Mutating a minibinder against a Bacteroidales DUF3299 protein

The target was a DUF3299 domain-containing protein from Bacteroidales.

Target sequence: MKKVFFAIIFICCFCSVKAQKAIAWQALNDVTWKRSYVKALDGYYDVARFGASIEALNNKEILIKGFYVPIDMEGKIFALSKSPSNMCFFCGTGGIETVMEIFVKKGHKELKRVKTDKYIEIKGILRLNRNDPYHLMYMLYDAELVRVIK

Starting binder, 92 residues: QKKLELKKDDDLIVDVEVNGQIRTVEYRVLEVDGENFAAEAKNGKSSMFVFKSDDGTPHVRSNLGPILKAKLTRDEEAIIIELGNQTLRIRK

Predicted complex (target, then binder):
Amino acid sequence: MKKVFFAIIFICCFCSVKAQKAIAWQALNDVTWKRSYVKALDGYYDVARFGASIEALNNKEILIKGFYVPIDMEGKIFALSKSPSNMCFFCGTGGIETVMEIFVKKGHKELKRVKTDKYIEIKGILRLNRNDPYHLMYMLYDAELVRVIK
Amino acid sequence: QKKLELKKDDDLIVDVEVNGQIRTVEYRVLEVDGENFAAEAKNGKSSMFVFKSDDGTPHVRSNLGPILKAKLTRDEEAIIIELGNQTLRIRK
């Protein structure tokens, strides 16, 4: 009885399965752009079209590394960036597919303490933004800090 | 006070400061509507749309970035746009 019960408990402890998929930024590169006039904004902007491999990640938990930076004047909108200094939307370098908007999990305070430009590992639910001009095309919901790398 | 005026097809020199580093990019004005304007980098890889919301607050958007509130200063020499971690200095 006790040996069988102990074996069952031990098996349950080893059955932990991580649901997240660790990805590199290259998993997010298969996107194309179509320039469209948007009447509400009275101007032109590019609309993202995601490849099948990126679509398969939508609504999935992912694990990804990058530089943690604010993108707004009030310091309230945060992003994860592939490059250490390159939250440059206007530099003519492209690369918005290498930036991800971060929505911190309710009650998670560790990301508040991360200084700007730290290289971190973060987890959360990937959401693809197709048509909301107030958010980036990659969004990470329920985001939690896994570790500060440097 | 005299302010820098933009016209369609004007060439712009845009200095972009990020994290203390400055990159200079050439833009072309695509459209102007009062104080609002759209411009595109000459290499086609970034754009800006500068506009005021209904309450008069300046905003800016790149081709794929979010619409961000901005602080805009405009005199006869330049338009300066502050976005938190980025500052644009726009001149002819």
């Amino acid at each position: 009885m006790k040996k069988v019960f102990f074996a069952i408990i031990f098996i349950c402890c080893f059955c932990s399965v991580k649901a997240q998929k660790a990805i590199a930024w290259q998993a997010l590169n298969d996107v194309t752009w179509k320039r469209s006039y948007v009447k509400a904004l009275d101007g032109y902007y590019d609309v993202a079209r995601f490849g099948a491999s990126i679509e398969a990640l939508n609504n999935k938990e992912i694990l990804i590394k990058g530089f943690y930076v604010p993108i707004d004047m009030e310091g309230k909108i945060f992003a994860l960036s592939k490059s250490p200094s390159n939250m440059c939307f206007f530099c003519g370098t492209g690369g918005i597919e290498t930036v991800m908007e971060i929505f911190v999990k309710k009650g998670h305070k560790e990301l508040k303490r991360v200084k700007t430009d730290k290289y971190i590992e973060i987890k959360g639910i990937l959401r693809l933004n197709r048509n909301d001009p107030y958010h980036l095309m990659y969004m990470l919901y329920d985001a939690e800090l896994v570790r500060v790398i440097k | 006070q005299k302010k820098l005026e933009l016209k369609k097809d004007d060439d712009l020199i845009v200095d972009v400061e990020v994290n203390g580093q400055i990159r200079t990019v050439e833009y072309r004005v695509l459209e102007v509507d009062g104080e609002n304007f759209a411009a595109e980098a000459k290499n086609g890889k970034s754009s800006m749309f500068v506009f005021k919301s209904d309450d008069g607050t300046p905003h800016v958007r790149s081709n794929l970035g979010p619409i961000l509130k901005a602080k805009l200063t405009r005199d006869e020499e330049a338009i300066i746009i502050e976005l938190g971690n980025q500052t644009l200095r726009i001149r002819k």

All structures and binding effects described here, however plausible, were computed and not measured.

The first mutant combined V25Y and I67W. The binder's V25 had rested against target C91, while its I67 lay against target L41, P133 and Y134 and made a backbone hydrogen bond with P133. The predicted outcome was a large loss of affinity relative to the starting design, which remained the current lead. No reliable bound arrangement emerged, so there were no new contacts to interpret. Either aromatic ring may have been too bulky for a site that had held a compact, branched side chain.

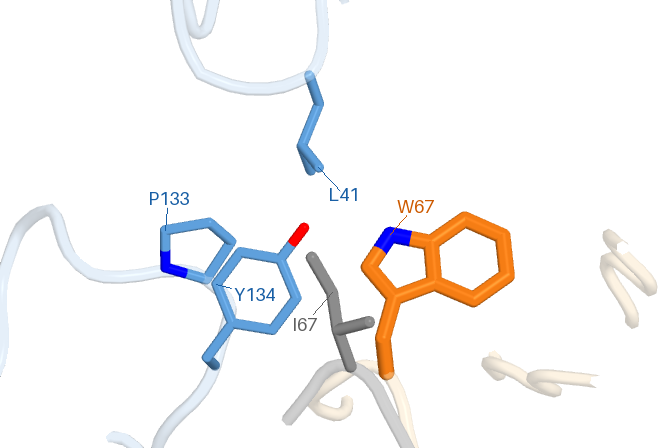
I67W beside target L41, P133 and Y134, with the old side chain in gray, the new one in orange and target residues in blue. Throughout, dashed lines are the polar contacts of just the one model drawn; the discussion ignores those that don't recur across predictions.

Next came R23M, on the binder's second strand, where the arginine had touched target C91. In the modelling it appeared to be neutral for binding, and it was not kept. Methionine still touched C91 and also reached target T93. The charge therefore seemed dispensable at this stage, probably because the arginine's hydrocarbon stem had supplied the contact.

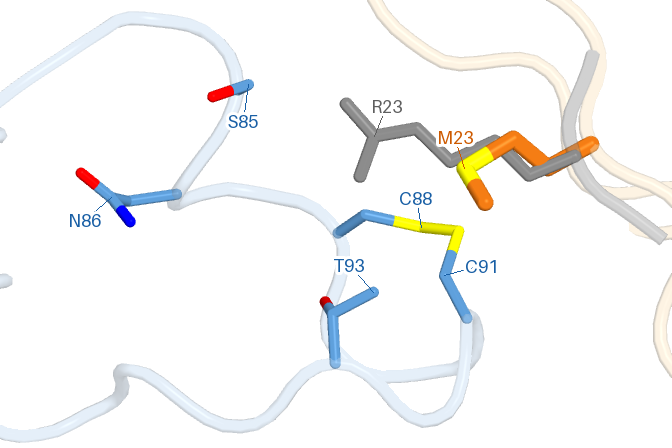
R23M near target C88, C91 and T93.

R23W replaced the same arginine, next to target C91, with a large ring system. The binder was predicted to show about the same affinity as the current lead, so R23 stayed. Tryptophan kept the C91 contact and added nothing. With such different side chains tolerated, the position probably had room to spare.

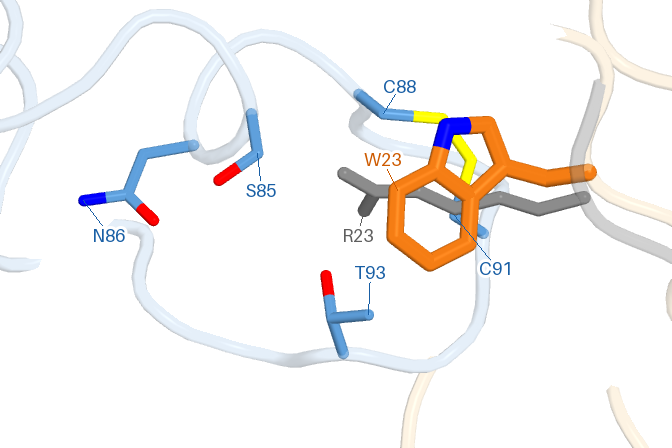
R23W near target C88, C91 and T93.

Another mutant carried A70F, L83I and L88Y. Binder A70 had only grazed target M73, whereas L83 and L88 both pressed on target F90. In terms of predicted binding, this was a big step backward from the current lead. F70 still hardly reached M73. I83 touched target F89 as well as F90, and Y88 touched C88 and F90 and hydrogen bonded to the F89 backbone. However, binder V16 and S46 lost their packing on F90, and V18 came away from C88. The new side chains may have disturbed the fit around F90, though their individual effects could not be separated here.

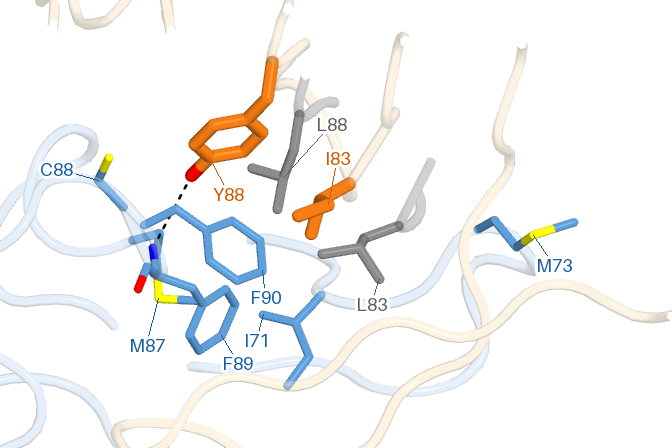
L83I and L88Y around target C88, F89 and F90.

R61Q, S62A and L88F were then tried together. On the binder's fifth strand, R61 had lain against target L41, Y45 and P133, and S62 against F89 and F90, while L88 also met F90. The computed result was weaker binding, and the mutant was dropped. A62 and F88 preserved their contacts, but Q61 only brushed L41 and P133. Binder V16 and V18 again lost contact with F90 and C88, respectively. The shorter reach at 61 or the ring at 88 could have been responsible.

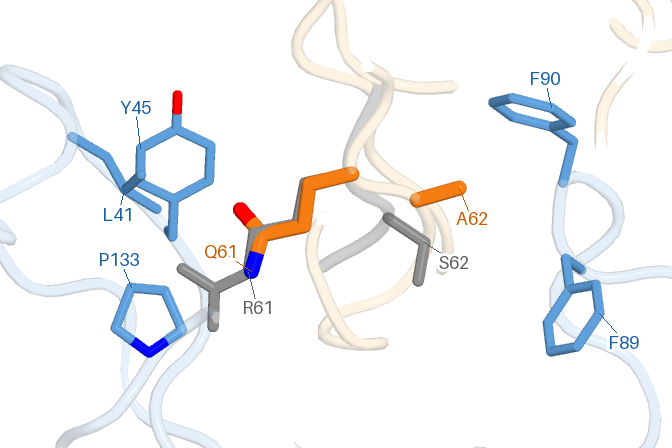
R61Q and S62A with target L41, Y45, F89, F90 and P133.

The next pair was V16N and G65N. Binder V16, on the first strand, had sat against target C88, F90 and C91, and G65, in a loop, had skimmed target I96 and L136. According to the prediction, the pair compromised binding and was not retained. N16 had the same neighbours as valine and N65 touched target P133, while binder N43 lost its hydrogen bond to the target G92 backbone. A polar amide was probably a poor match for the nonpolar patch at 16, but losing the flexible glycine might also have mattered.

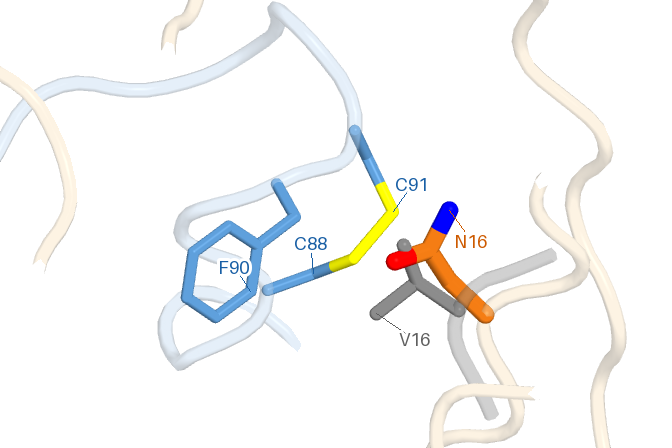
V16N against target C88, F90 and C91.

G65E changed only that glycine, with its faint contacts to target I96 and L136. The mutant was expected to show lower affinity than the current lead, so G65 stayed. Glutamate packed against both residues, but this put a charge beside hydrophobic side chains. Since both mutants that replaced G65 fared worse, the loop may also have needed a backbone shape that comes easily only to glycine.

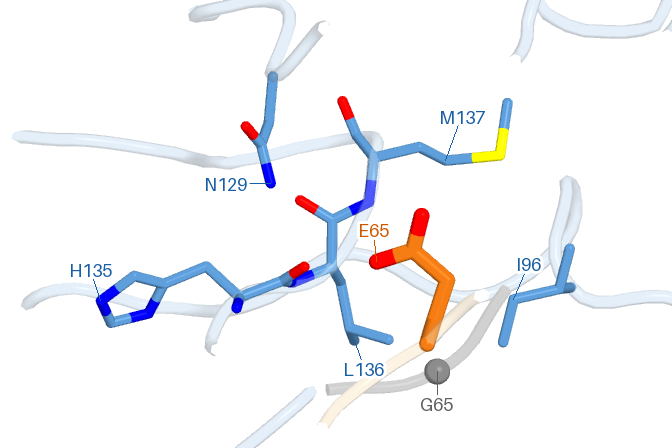
G65E near target I96, H135 and L136.

L88Y was then tested alone, replacing the eighth-strand leucine that touched target F90. For modelled binding it was a step down from the current lead, and it was discarded. Tyrosine again contacted target C88 and F90 and hydrogen bonded to the F89 backbone, and binder Y27 gained packing on F90. Meanwhile, binder V16 and S46 lost their packing on F90, and R23 left C91. Every mutant with a ring at 88 had separated V16 from F90, suggesting that the extra bulk spoiled a pocket shared by several residues. A new hydrogen bond evidently did not make up for that.

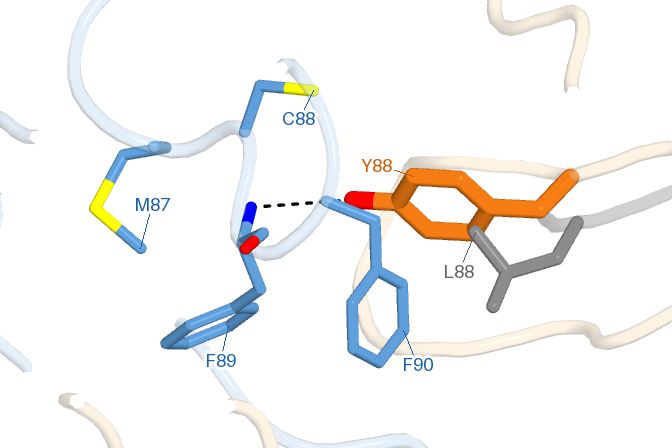
L88Y beside target M87, C88, F89 and F90.

K45H altered a binder loop lysine that had rested on target G92 and T93. The predicted outcome was no real change in affinity, and the current lead stood. Histidine touched target W33 and D46, hydrogen bonded to D46 and made a backbone hydrogen bond with G92. Elsewhere, binder V18 and S47 gained contacts, but N43 lost its bond to G92, S62 left F89 and L64 left I96. The binder seemed to have shifted, trading one set of interactions for a comparable one.

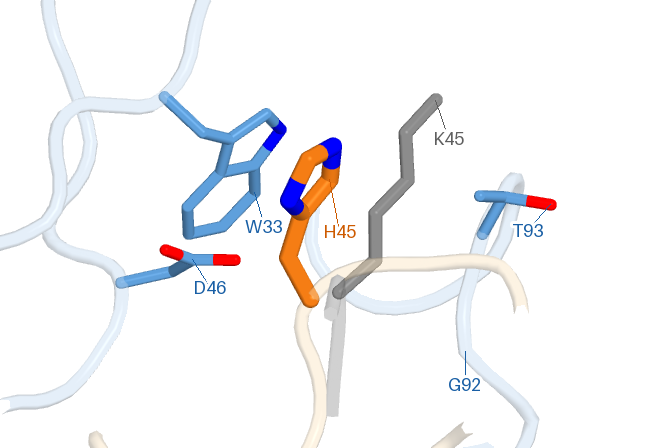
K45H with target W33, D46, G92 and T93, the old binder laid onto the new pose.

V25F was next paired with L68M. Binder V25 had touched target C91, and L68 had been only loosely in reach of target I71, D72, I77 and F89. In the calculations, the pair appeared to weaken binding, so neither was kept. F25 stayed on C91 and M68 reached F89 and F90, but binder V16 lost F90 and N43 lost its bond to G92. Crowding near F90 was again a plausible cause, from either mutation.

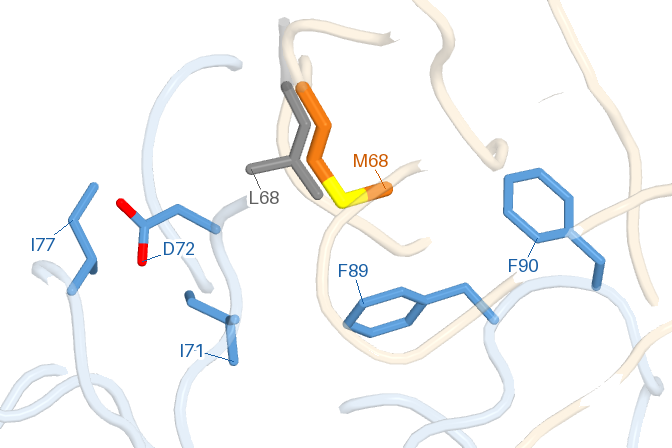
L68M among target I71, D72, I77, F89 and F90.

N19R and Q86E changed two binder loops. N19 had scarcely reached target P84 and D117, while Q86 touched target C88 and hydrogen bonded to the backbone of M87 and F89. With both mutations, the binder was predicted to gain affinity, and it became the current lead. R19 touched target V69 and formed a salt bridge with D117. E86 lay along C88, F89 and F90, hydrogen bonding to the backbone of F89 and F90. Binder L83 and N85 also gained hydrogen bonds to the backbone of target M73 and M87, respectively. Arginine probably supplied the length and charge needed to engage D117, and a carboxylate is well suited to accepting bonds from a loop's backbone NH groups.

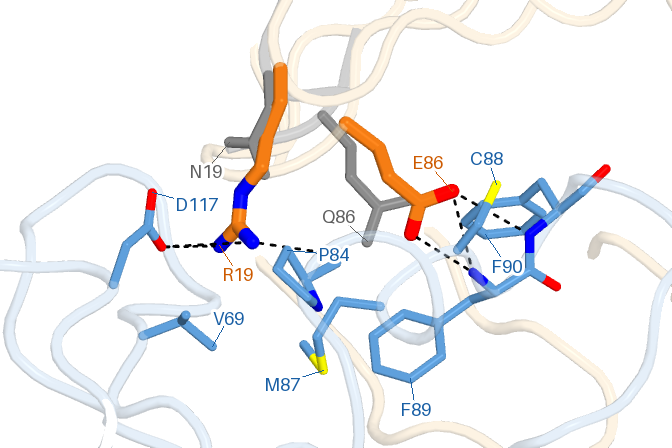
N19R and Q86E with target V69, C88, F89, F90 and D117.

R61K was made on this new background, where the binder's arginine touched target Y45 and P133. In terms of computed binding it was an improvement, and it became the current lead. Lysine kept P133 and exchanged Y45 for L41. The contacts did not fully explain the gain, but its slim, flexible chain may have fitted between L41 and P133 better than arginine, while retaining a reach that glutamine had lacked.

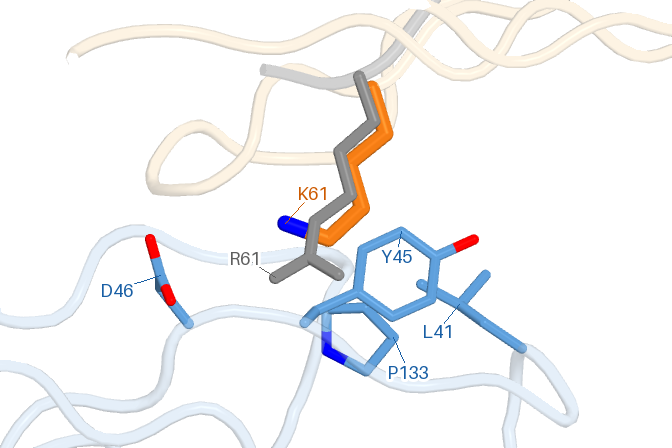
R61K near target L41, Y45 and P133.

R19N restored the original asparagine in place of the arginine, which in the current lead touched target P84 and paired with D117. The prediction was a loss of affinity, so R19 was retained. Asparagine was barely within range of either residue, and binder L83 lost its backbone bond to target M73. This isolated a contribution from R19, most likely through the salt bridge, although it left the value of E86 alone unknown.

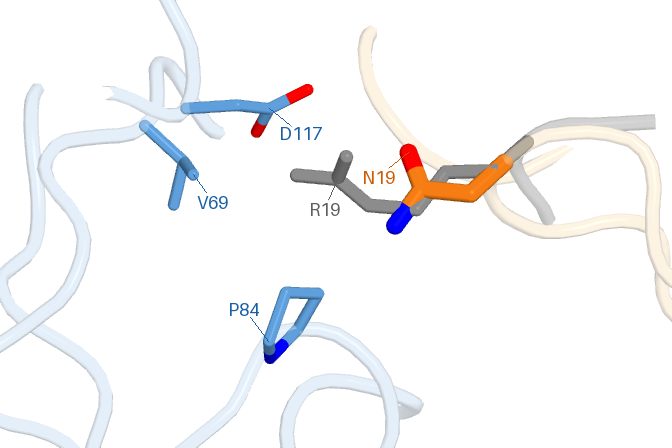
R19N near target V69, P84 and D117.

V16I, T73I and N85L were introduced together. Binder V16 had contacted target C88, F90 and C91, T73 had no consistent target contact, and N85 hydrogen bonded to the target M87 backbone. The modelling indicated that the trio boosted binding, making it the current lead. I16 kept the same partners and I73 still made no stable contact. L85 gave up the hydrogen bond and settled against target V69, I71 and M87. Binder R23 gained a hydrogen bond to target T93, and S46 and S62 bonded to the backbone of F90 and F89, respectively, though a few contacts were lost, including V25 with C91. Covering a hydrophobic patch with leucine was an attractive explanation, as was a snugger fit at 16, but neither was tested alone.

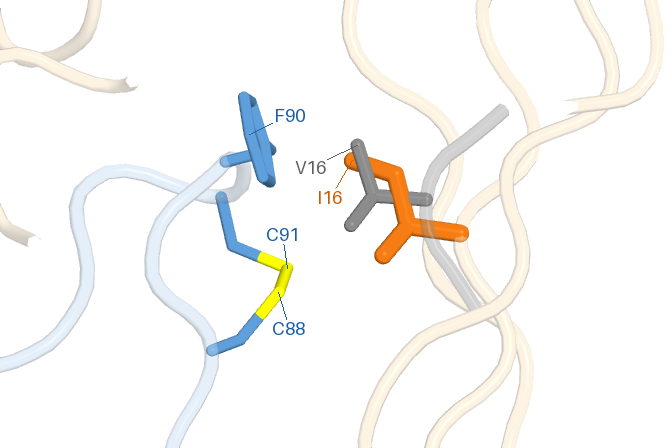
V16I against target C88, F90 and C91.

I16V, R19N and K61R returned three positions to their starting residues. Binder I16 had touched target C88, F90 and C91, R19 had bonded to the S85 backbone and paired with D117, and K61 had touched L41 and P133. This mutant was expected to show far lower affinity than the current lead, and it was rejected. V16 kept the same neighbours, but N19 lost the salt bridge and R61 touched only P133. Binder R23 also lost its bond to T93, and L85 left V69. The result agreed with the earlier single mutations at 19 and 61, without establishing how much I16 contributed.

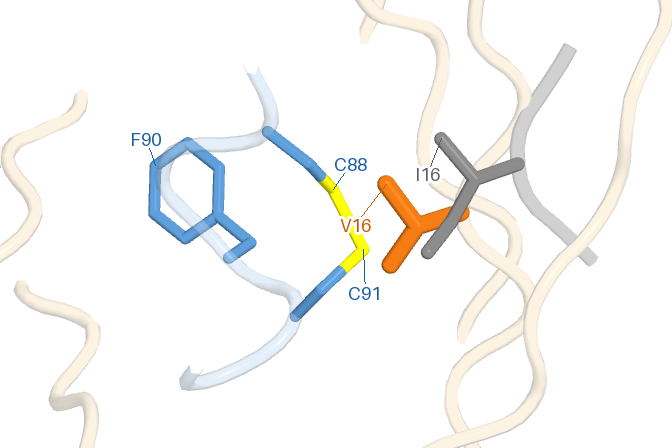
I16V against target C88, F90 and C91.

The best design overall carried V16I, N19R, R61K, T73I, N85L and Q86E. It had a confidently modelled interface and was predicted to bind far better than the starting design.

Final sequence: QKKLELKKDDDLIVDIEVRGQIRTVEYRVLEVDGENFAAEAKNGKSSMFVFKSDDGTPHVKSNLGPILKAKLIRDEEAIIIELGLETLRIRK

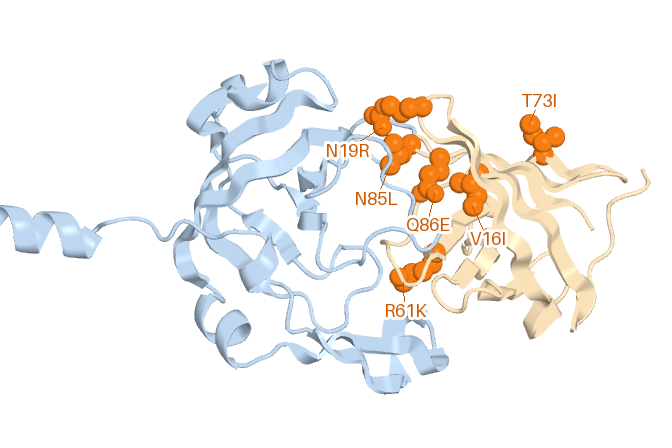
The whole final complex, with the target in pale blue, the binder in pale orange and the side chains that differ from the start as orange spheres.

The predictions favored a binder that closely surrounds the target loop from C88 to C91, especially F90. In this design, that meant aliphatic side chains at binder positions 16, 48, 60, 83 and 88, with Y27, S46, S62 and E86 hydrogen bonding to the backbone of target F89 and F90. Binder P66 and I67 covered the target's neighbouring loop around P133 and Y134. The best-supported individual choices were arginine at 19, reaching target D117, and lysine at 61, against target L41 and P133. Leucine at 85, over target V69, I71 and M87, was favored as part of a group, while positions 23 and 45 tolerated the substitutions tried.

The predictions argued against tyrosine at binder position 88, glutamate in place of G65 and shortening R19 to asparagine. Less directly, since these came only in combinations, they discouraged rings at 25 and 67, phenylalanine at 88 and a polar residue at 16. Extra contacts were generally not favored when they came at the expense of the existing fit around target F90.